The target was SH3 domain-binding glutamic acid-rich-like protein.

Target sequence: MVIRVFIASSSGFVAIKKKQQDVVRFLEANKIEFEEVDITMSEEQRQWMYKNVPPEKKPAQGNPLPPQIFNGDRYCGDYDSFFESKESNTVFSFLGLKPRLTSKVGKSYLILV

Starting antibody Fv, numbered sequentially along each chain: VH: EVQLVESGGGLVQPGRSLRLSCTASGFTFSEYNMDWVRQAPGKGLEWVAEIEGSTVVHHTEYAESVKGRFTISRDDSKSIVYLQMNSLRTEDTALYYCTRLIVELEDPLIFSYMDVWGKGTTVTVSS VL: DIQMTQSPSSVSASVGDRVTITCRASQSISIGLNWYQQKPGKAPKLLIYKADSLQSGVPSRFSGSGSGTDFTLTISSLQPEDFASYFCQQGVKDPFTFGGGTKVEME

Predicted structure:
């Protein structure tokens, strides 16, 4: 199971570009394996994202905006949910990953599954 | 039923400050991006600023002409968007409108439009 | 920034006339062109979004067309309440920009 981040590479909206970068940079900095799924480049992947975002998370108008985060086929959330999970120190649970332990002296275990 | 009502305009001298308010009703305010658009007397429309909805940290954008002087903010608990205008200049004289921005993903591109406008509040900057 | 060029700046017309207003973007905006109506002393009102989609409550005599860089607003049979100013606006790229406006006046 791989974390998937749905993005739109052609967006003219600065706010959306910054949100996408924030998610990607966080995953990179924490060495979490993920793939970017560019909905600009694939109608199939775009339609898959529309279908698989839960109805209660869909906007009142239009389709769900990127970024959208999945673990395999399981929906994790949007940018707001991701941001809140960082603020409450629950981001690994949000991603469906095992909790990570930080250690200062000789007890460094990182569990990414 | 959806309404935007601006207030806080007035006559001020150059270099002074004003704070505009826009009170929203009839919709779930926190879910929408909100924008300010201004119209100088006898002139066209100029986009001024935008603040994101549906986020804990609200991203903001500004027109180059106001960047560093104006600050947009929101209070979702009160359904109010603000425009703090500092270091006002005569060229800031305008009718200021609050707008609701719809952002839609359609096809491969993202589109936006301002589907609700307030009546505006007048700012006059004169010596 | 995407510059929006709107023409004509004004038009004199009579009730029943067909009125056509054009808008040109300095670069392609696909279908991301919106039209607003502003009556004297009133706020702008959305007429058409995404080039040709009519906003709810807008009469069918209003229509929009175009894609890419060239766009048109048409009023098929002008009514007394249609004397107003009209603005195009691109909604695809920050900063959002407006055309200079077209004033439709009674002849």
């Amino acid at each position: 199971m791989v974390i998937r981040v749905f993005i739109a590479s052609s967006s003219g909206f600065v706010a959306i570009k910054k949100k996408q970068q924030d998610v990607v940079r966080f995953l990179e900095a924490n060495k979490i394996e993920f793939e970017e799924v560019d909905i600009t480049m694939s109608e199939e992947q775009r339609q898959w994202m529309y279908k698989n975002v839960p109805p209660e998370k869909k906007p009142a108008q239009g389709n769900p905006l990127p970024p959208q985060i999945f673990n395999g086929d399981r929906y994790c959330g949007d940018y707001d949910s991701f941001f809140e999970s960082k603020e409450s120190n629950t981001v690994f649970s949000f991603l469906g990953l095992k909790p990570r332990l930080t250690s200062k002296v000789g007890k460094s275990y990182l569990i990414l599954v | 039923e959806v309404q935007l009502v601006e207030s806080g305009g007035g006559l001020v001298q150059p270099g002074r400050s004003l704070r505009l308010s826009c009170t929203a009703s009839g919709f779930t305010f926190s879910e929408y991006n909100m924008d300010w658009v201004r119209q100088a007397p006898g002139k066209g429309l100029e986009w001024v600023a935008e603040i994101e909805g549906s986020t804990v940290v609200h991203h903001t954008e500004y027109a180059e002409s106001v960047k560093g002087r104006f600050t947009i903010s929101r209070d979702d608990s009160k359904s109010i968007v603000y425009l703090q205008m500092n270091s006002l200049r005569t060229e800031d004289t305008a009718l200021y409108y609050c707008t609701r921005l719809i952002v839609e993903l359609e096809d491969p591109l993202i589109f936006s439009y301002m589907d609700v406008w307030g009546k505006g509040t007048t700012v006059t900057v004169s010596s | 920034d995407i510059q929006m060029t709107q023409s004509p700046s004004s038009v004199s017309a009579s009730v029943g006339d067909r009125v056509t207003i054009t808008c040109r973007a300095s670069q392609s905006i696909s279908i991301g062109l919106n039209w607003y109506q502003q009556k004297p002393g009133k706020a702008p009102k959305l007429l058409i979004y995404k080039a040709d989609s009519l906003q709810s409550g807008v009469p069918s005599r209003f229509s929009g067309s175009g894609s890419g860089t060239d766009f048109t607003l048409t009023i098929s049979s002008l009514q007394p309440e249609d004397f107003a100013s009209y603005f195009c606006q691109q909604g695809v790229k920050d900063p959002f920009t407006f055309g200079g406006g077209t004033k439709v006046e009674m002849e």

All structures and binding changes here were computed by a model, not measured.

The first mutant was VH Ile110Phe, in CDR-H3, where the isoleucine lay against target Phe13, Ile16, Leu65 and Pro66. Predicted affinity fell far below that of the starting design, which remained the template. The model could not place the mutant on the target reliably, so there were no new contacts to interpret. Most likely this hydrophobic patch suited a branched aliphatic side chain and lacked room for a rigid aromatic ring.

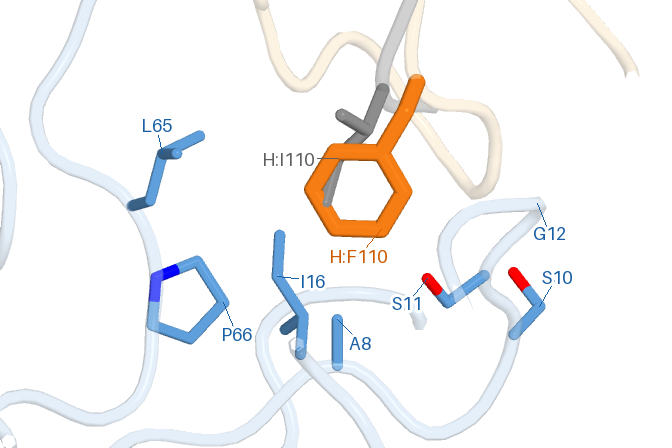
VH Ile110Phe, with the old side chain in gray, the new one in orange and target residues, including Ile16, Leu65 and Pro66, in blue. Each close-up shows one of several predicted models, with close polar atoms joined by dashes; some don't hold up in repeat predictions, and the text doesn't count them.

VL Lys93Asp reversed the charge of a CDR-L3 residue that rested on target Gly12. It came out far behind in the prediction, again without a dependable bound structure. Aspartate may have been too short to replace the lysine's contact, or its charge may have been unfavorable next to VL Asp94.

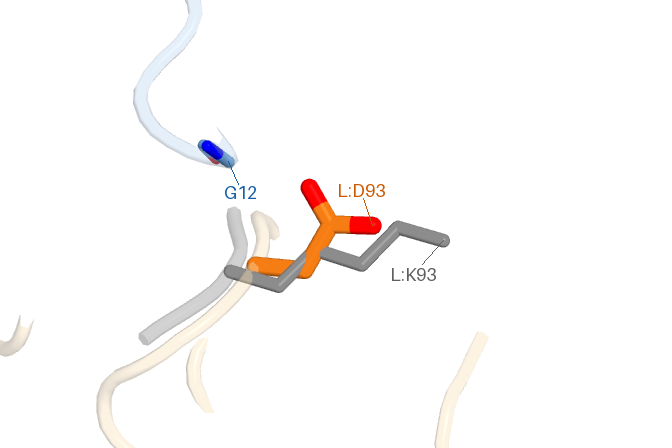
VL Lys93Asp beside target Gly12.

In VH Pro108Ala, the residue replaced was a CDR-H3 proline that only grazed target Ser10, Thr40 and Arg46. Predicted binding was much stronger, and this mutant became the template. The alanine settled against target Thr40 and Arg46 and made a backbone hydrogen bond to target Tyr50, while VH Leu105 gained contact with target Leu65. Proline restricts the backbone and has no amide hydrogen, so removing it probably let the loop fit more closely.

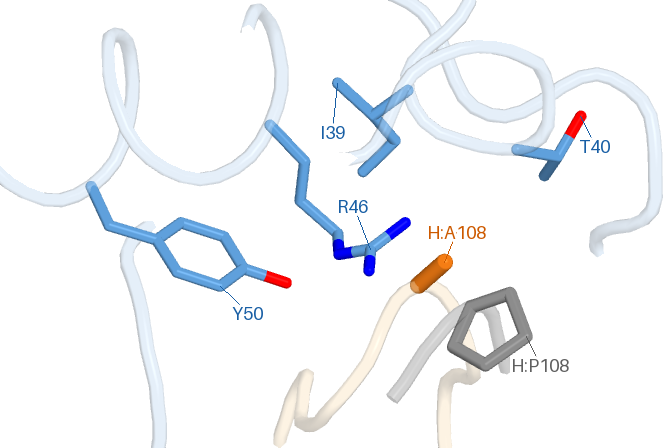
VH Pro108Ala with target Ile39, Thr40, Arg46 and Tyr50.

Next door, VH Asp107Met changed an aspartate in light contact with target Arg46 and Tyr50. The mutant scored below the template. Methionine engaged those residues no more closely, and VH Ala108 lost its contact with target Thr40. A long hydrophobic side chain with nowhere to bury itself may have disturbed the loop.

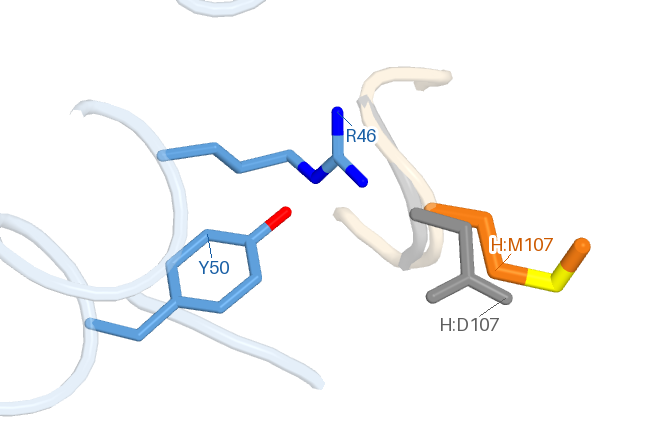
VH Asp107Met near target Arg46 and Tyr50.

VH Glu104Asp shortened a CDR-H3 side chain that leaned on target Gln61. Predicted affinity fell sharply. The aspartate held no consistent contact with the target, and two backbone hydrogen bonds disappeared, from VH Leu105 to target Asn63 and from VH Ala108 to target Tyr50. Since the charge was unchanged, the likely problem was reach, with the loss of one methylene loosening the neighboring stretch of loop.

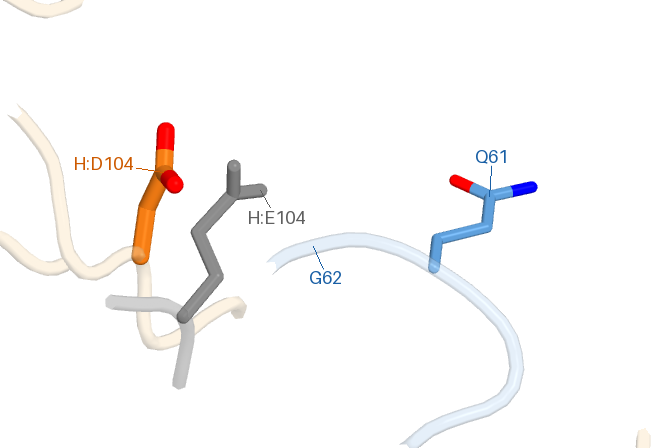
VH Glu104Asp with target Gln61 and Gly62.

In CDR-H2, VH His59Trp enlarged a ring that sat against target Ala15 and Lys18. The prediction was essentially unchanged, and histidine stayed. Tryptophan kept both contacts and also reached target Lys19 and Tyr79. The cost of accommodating it may have offset the extra contact area.

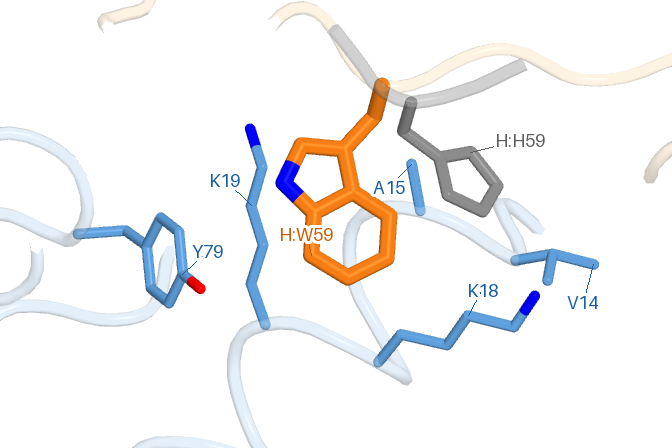
VH His59Trp among target Ala15, Lys18, Lys19 and Tyr79.

VH Ala108Glu replaced the alanine that touched target Thr40 and Arg46 and bonded through its backbone to target Tyr50. This mutant came out far behind the template in the prediction. Glutamate kept the packing and formed a salt bridge with target Arg46, while the bond to target Tyr50 shifted to the backbone of VH Asp107. Those contacts did not explain the drop. Perhaps crowding, or stripping water from the carboxylate, cost more than the salt bridge returned.

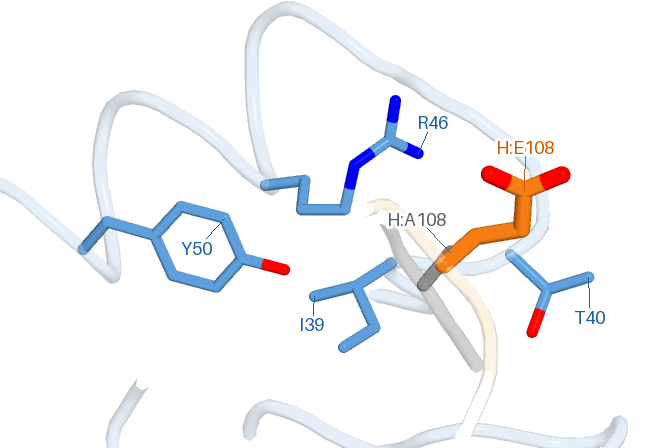
VH Ala108Glu with target Thr40, Arg46 and Tyr50.

With VH Glu106Phe, an aromatic ring replaced a CDR-H3 glutamate that brushed target Tyr50 and Asn63. It scored about level with the template and was not kept. The phenylalanine found no stable partner, VH Glu104 gained contact with target Gly62, and VH Ala108 lost its bond to target Tyr50. Apparently neither the side chain at VH 106 nor that particular bond was decisive.

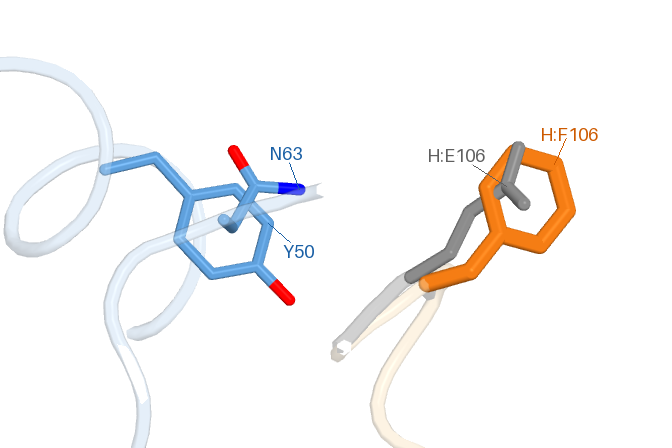
VH Glu106Phe near target Tyr50 and Asn63.

VH Ser54Asn altered a CDR-H2 serine at the fringe of target Asp80. Predicted affinity rose, and the substitution joined VH Pro108Ala in the template. The asparagine itself remained marginal, but VH Thr55 gained hydrogen bonds to target Lys19 and Asp80, and the backbone of VH Val56 bonded to that same aspartate. The benefit therefore seemed indirect, possibly because asparagine favored a turn that positioned its neighbors better.

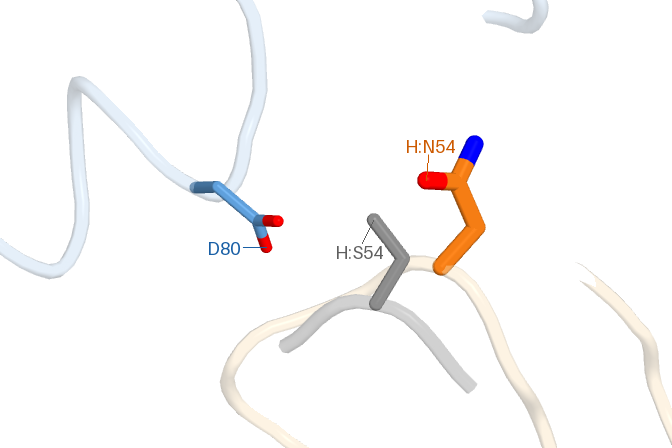
VH Ser54Asn beside target Asp80.

VH Glu104Arg put a longer, positive side chain in place of the glutamate lying on target Gln61. It came out ahead in the prediction and was carried forward. Arginine hydrogen-bonded to target Gln61 and lay against both it and Gly62. Elsewhere, VH Val57 lost its backbone bond to target Lys19 and its contact with target Tyr79, and VH Ala108 lost touch with target Thr40. Greater reach and a hydrogen-bond donor plausibly outweighed those losses, consistent with the poor showing of the short aspartate.

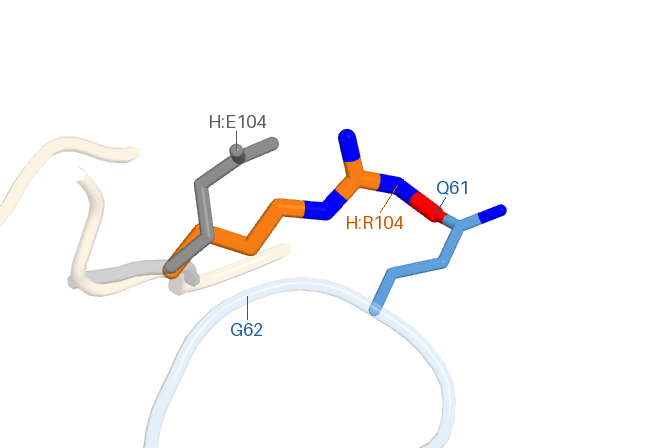
VH Glu104Arg with target Gln61 and Gly62.

In CDR-L3, VL Asp94Gln changed a residue that shared a backbone-to-backbone hydrogen bond with target Gly12, touched target Val14 and bonded to that valine's backbone. Predicted binding hardly moved, so the template kept aspartate. Glutamine preserved both bonds but not the packing, suggesting that hydrogen bonding mattered more here than negative charge.

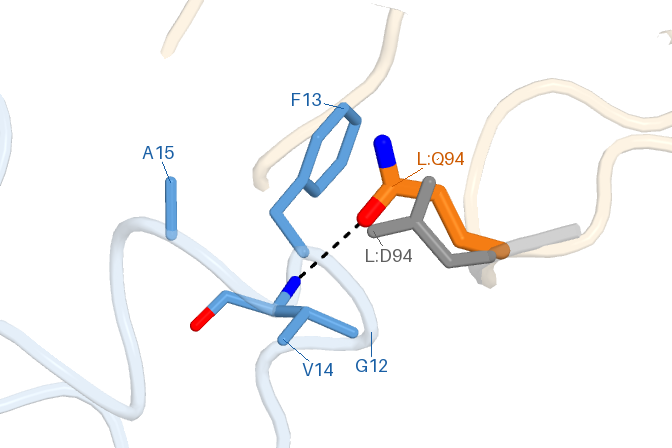
VL Asp94Gln alongside target Gly12, Phe13, Val14 and Ala15.

VH Val57Leu lengthened a CDR-H2 residue resting on target Phe83. The mutant scored about the same as the template and was set aside. Leucine met the same ring, while VH Glu52 lost contact with target Ala15. Either aliphatic side chain seemed adequate for this surface.

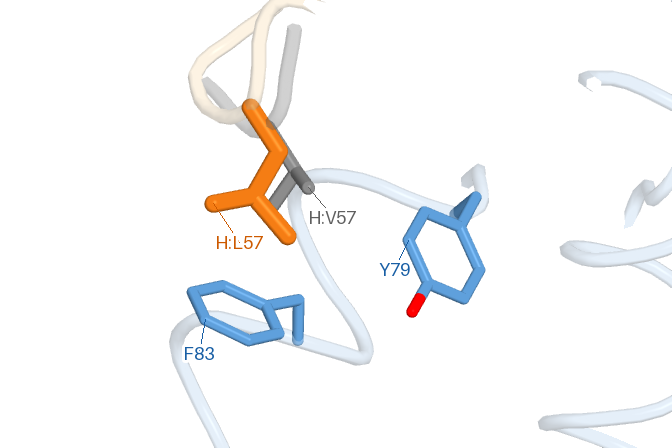
VH Val57Leu with target Tyr79 and Phe83.

VL Gly91Val added a side chain where CDR-L3 only skimmed target Phe13. Predicted binding was weaker. Valine made no firmer contact there, although VH Val56 picked up target Glu84. The contacts offered no clear cause, but a branched residue may have strained the loop or crowded the antibody's own packing.

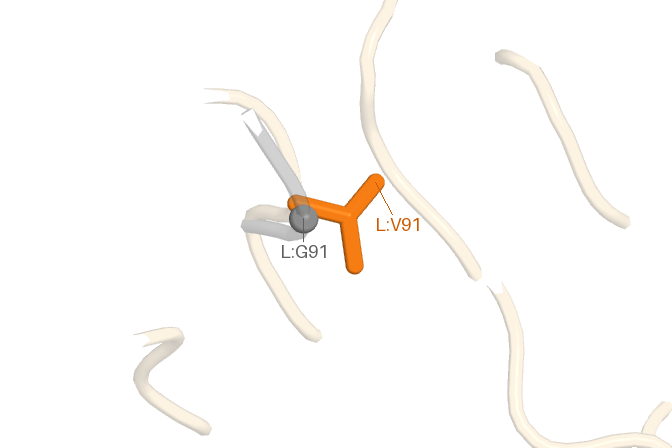
VL Gly91Val, with no target residue close enough to be drawn.

VH Asp107Gly removed the side chain from a residue whose backbone, in this template, hydrogen-bonded to target Tyr50. Predicted affinity held steady, and aspartate was retained. Glycine made the same bond, and VH Val57 regained contact with target Tyr79. The position appeared to work through its backbone, though the methionine result suggested limits on what it could carry.

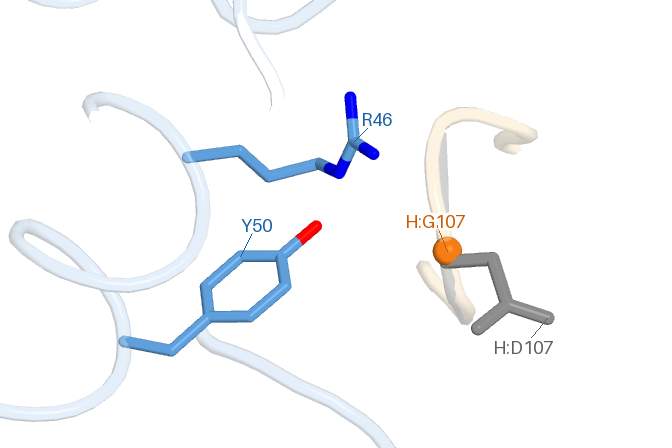
VH Asp107Gly near target Arg46 and Tyr50.

VH Arg104Lys exchanged the arginine that bonded to target Gln61 and touched both it and Gly62. The two designs were roughly tied in the prediction, and arginine stayed. Lysine kept the bond and packing with target Gln61 but missed Gly62, so a long hydrogen-bond donor was probably sufficient.

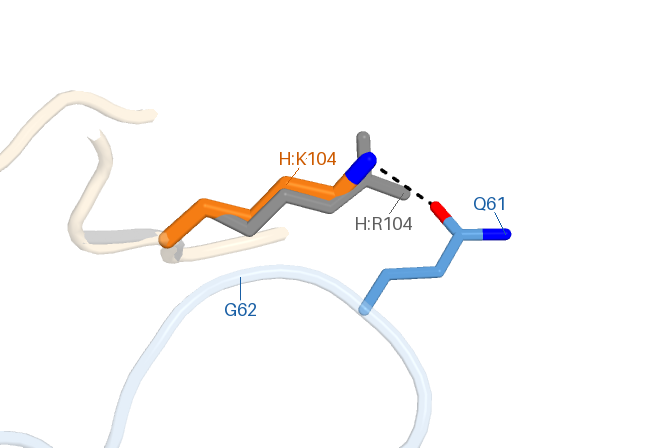
VH Arg104Lys with target Gln61 and Gly62.

The best design overall was VH Ser54Asn/Glu104Arg/Pro108Ala with VL unchanged, and its predicted binding was much stronger than that of the starting Fv.

Final sequence: VH: EVQLVESGGGLVQPGRSLRLSCTASGFTFSEYNMDWVRQAPGKGLEWVAEIEGNTVVHHTEYAESVKGRFTISRDDSKSIVYLQMNSLRTEDTALYYCTRLIVRLEDALIFSYMDVWGKGTTVTVSS VL: DIQMTQSPSSVSASVGDRVTITCRASQSISIGLNWYQQKPGKAPKLLIYKADSLQSGVPSRFSGSGSGTDFTLTISSLQPEDFASYFCQQGVKDPFTFGGGTKVEME

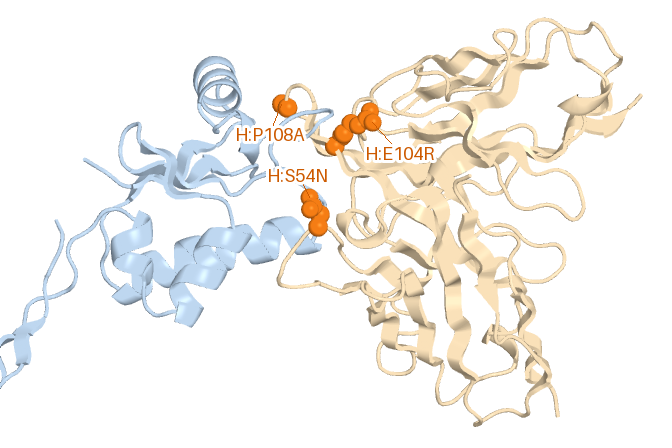
The final complex, with the target in pale blue, the binder in pale orange and the side chains of VH Ser54Asn/Glu104Arg/Pro108Ala as orange spheres.

Against this target, the predictions favored an aliphatic CDR-H3 core, with VH Ile110 on target Phe13, Ile16, Leu65 and Pro66, and VH Leu105 on target Ile39, Tyr50, Asn63 and Leu65. VH Val103, VH Ser112 and VL Phe96 also surrounded target Phe13, though they, like VH Leu105, were never varied. Around that core, the model preferred a small alanine at VH 108 against target Arg46 and a long donor, arginine or lysine, at VH 104 for target Gln61.

In CDR-H2, it favored asparagine at VH 54, with neighbors bonding to target Lys19 and Asp80, and accepted valine or leucine at VH 57 on target Phe83. In CDR-L3, it favored keeping VL Lys93, and accepted aspartate or glutamine at VL 94 to bond with the target backbone. The things to avoid were an aromatic ring at VH 110, aspartate at VL 93 or VH 104, proline or glutamate at VH 108, and added hydrophobic bulk at VH 107 or VL 91.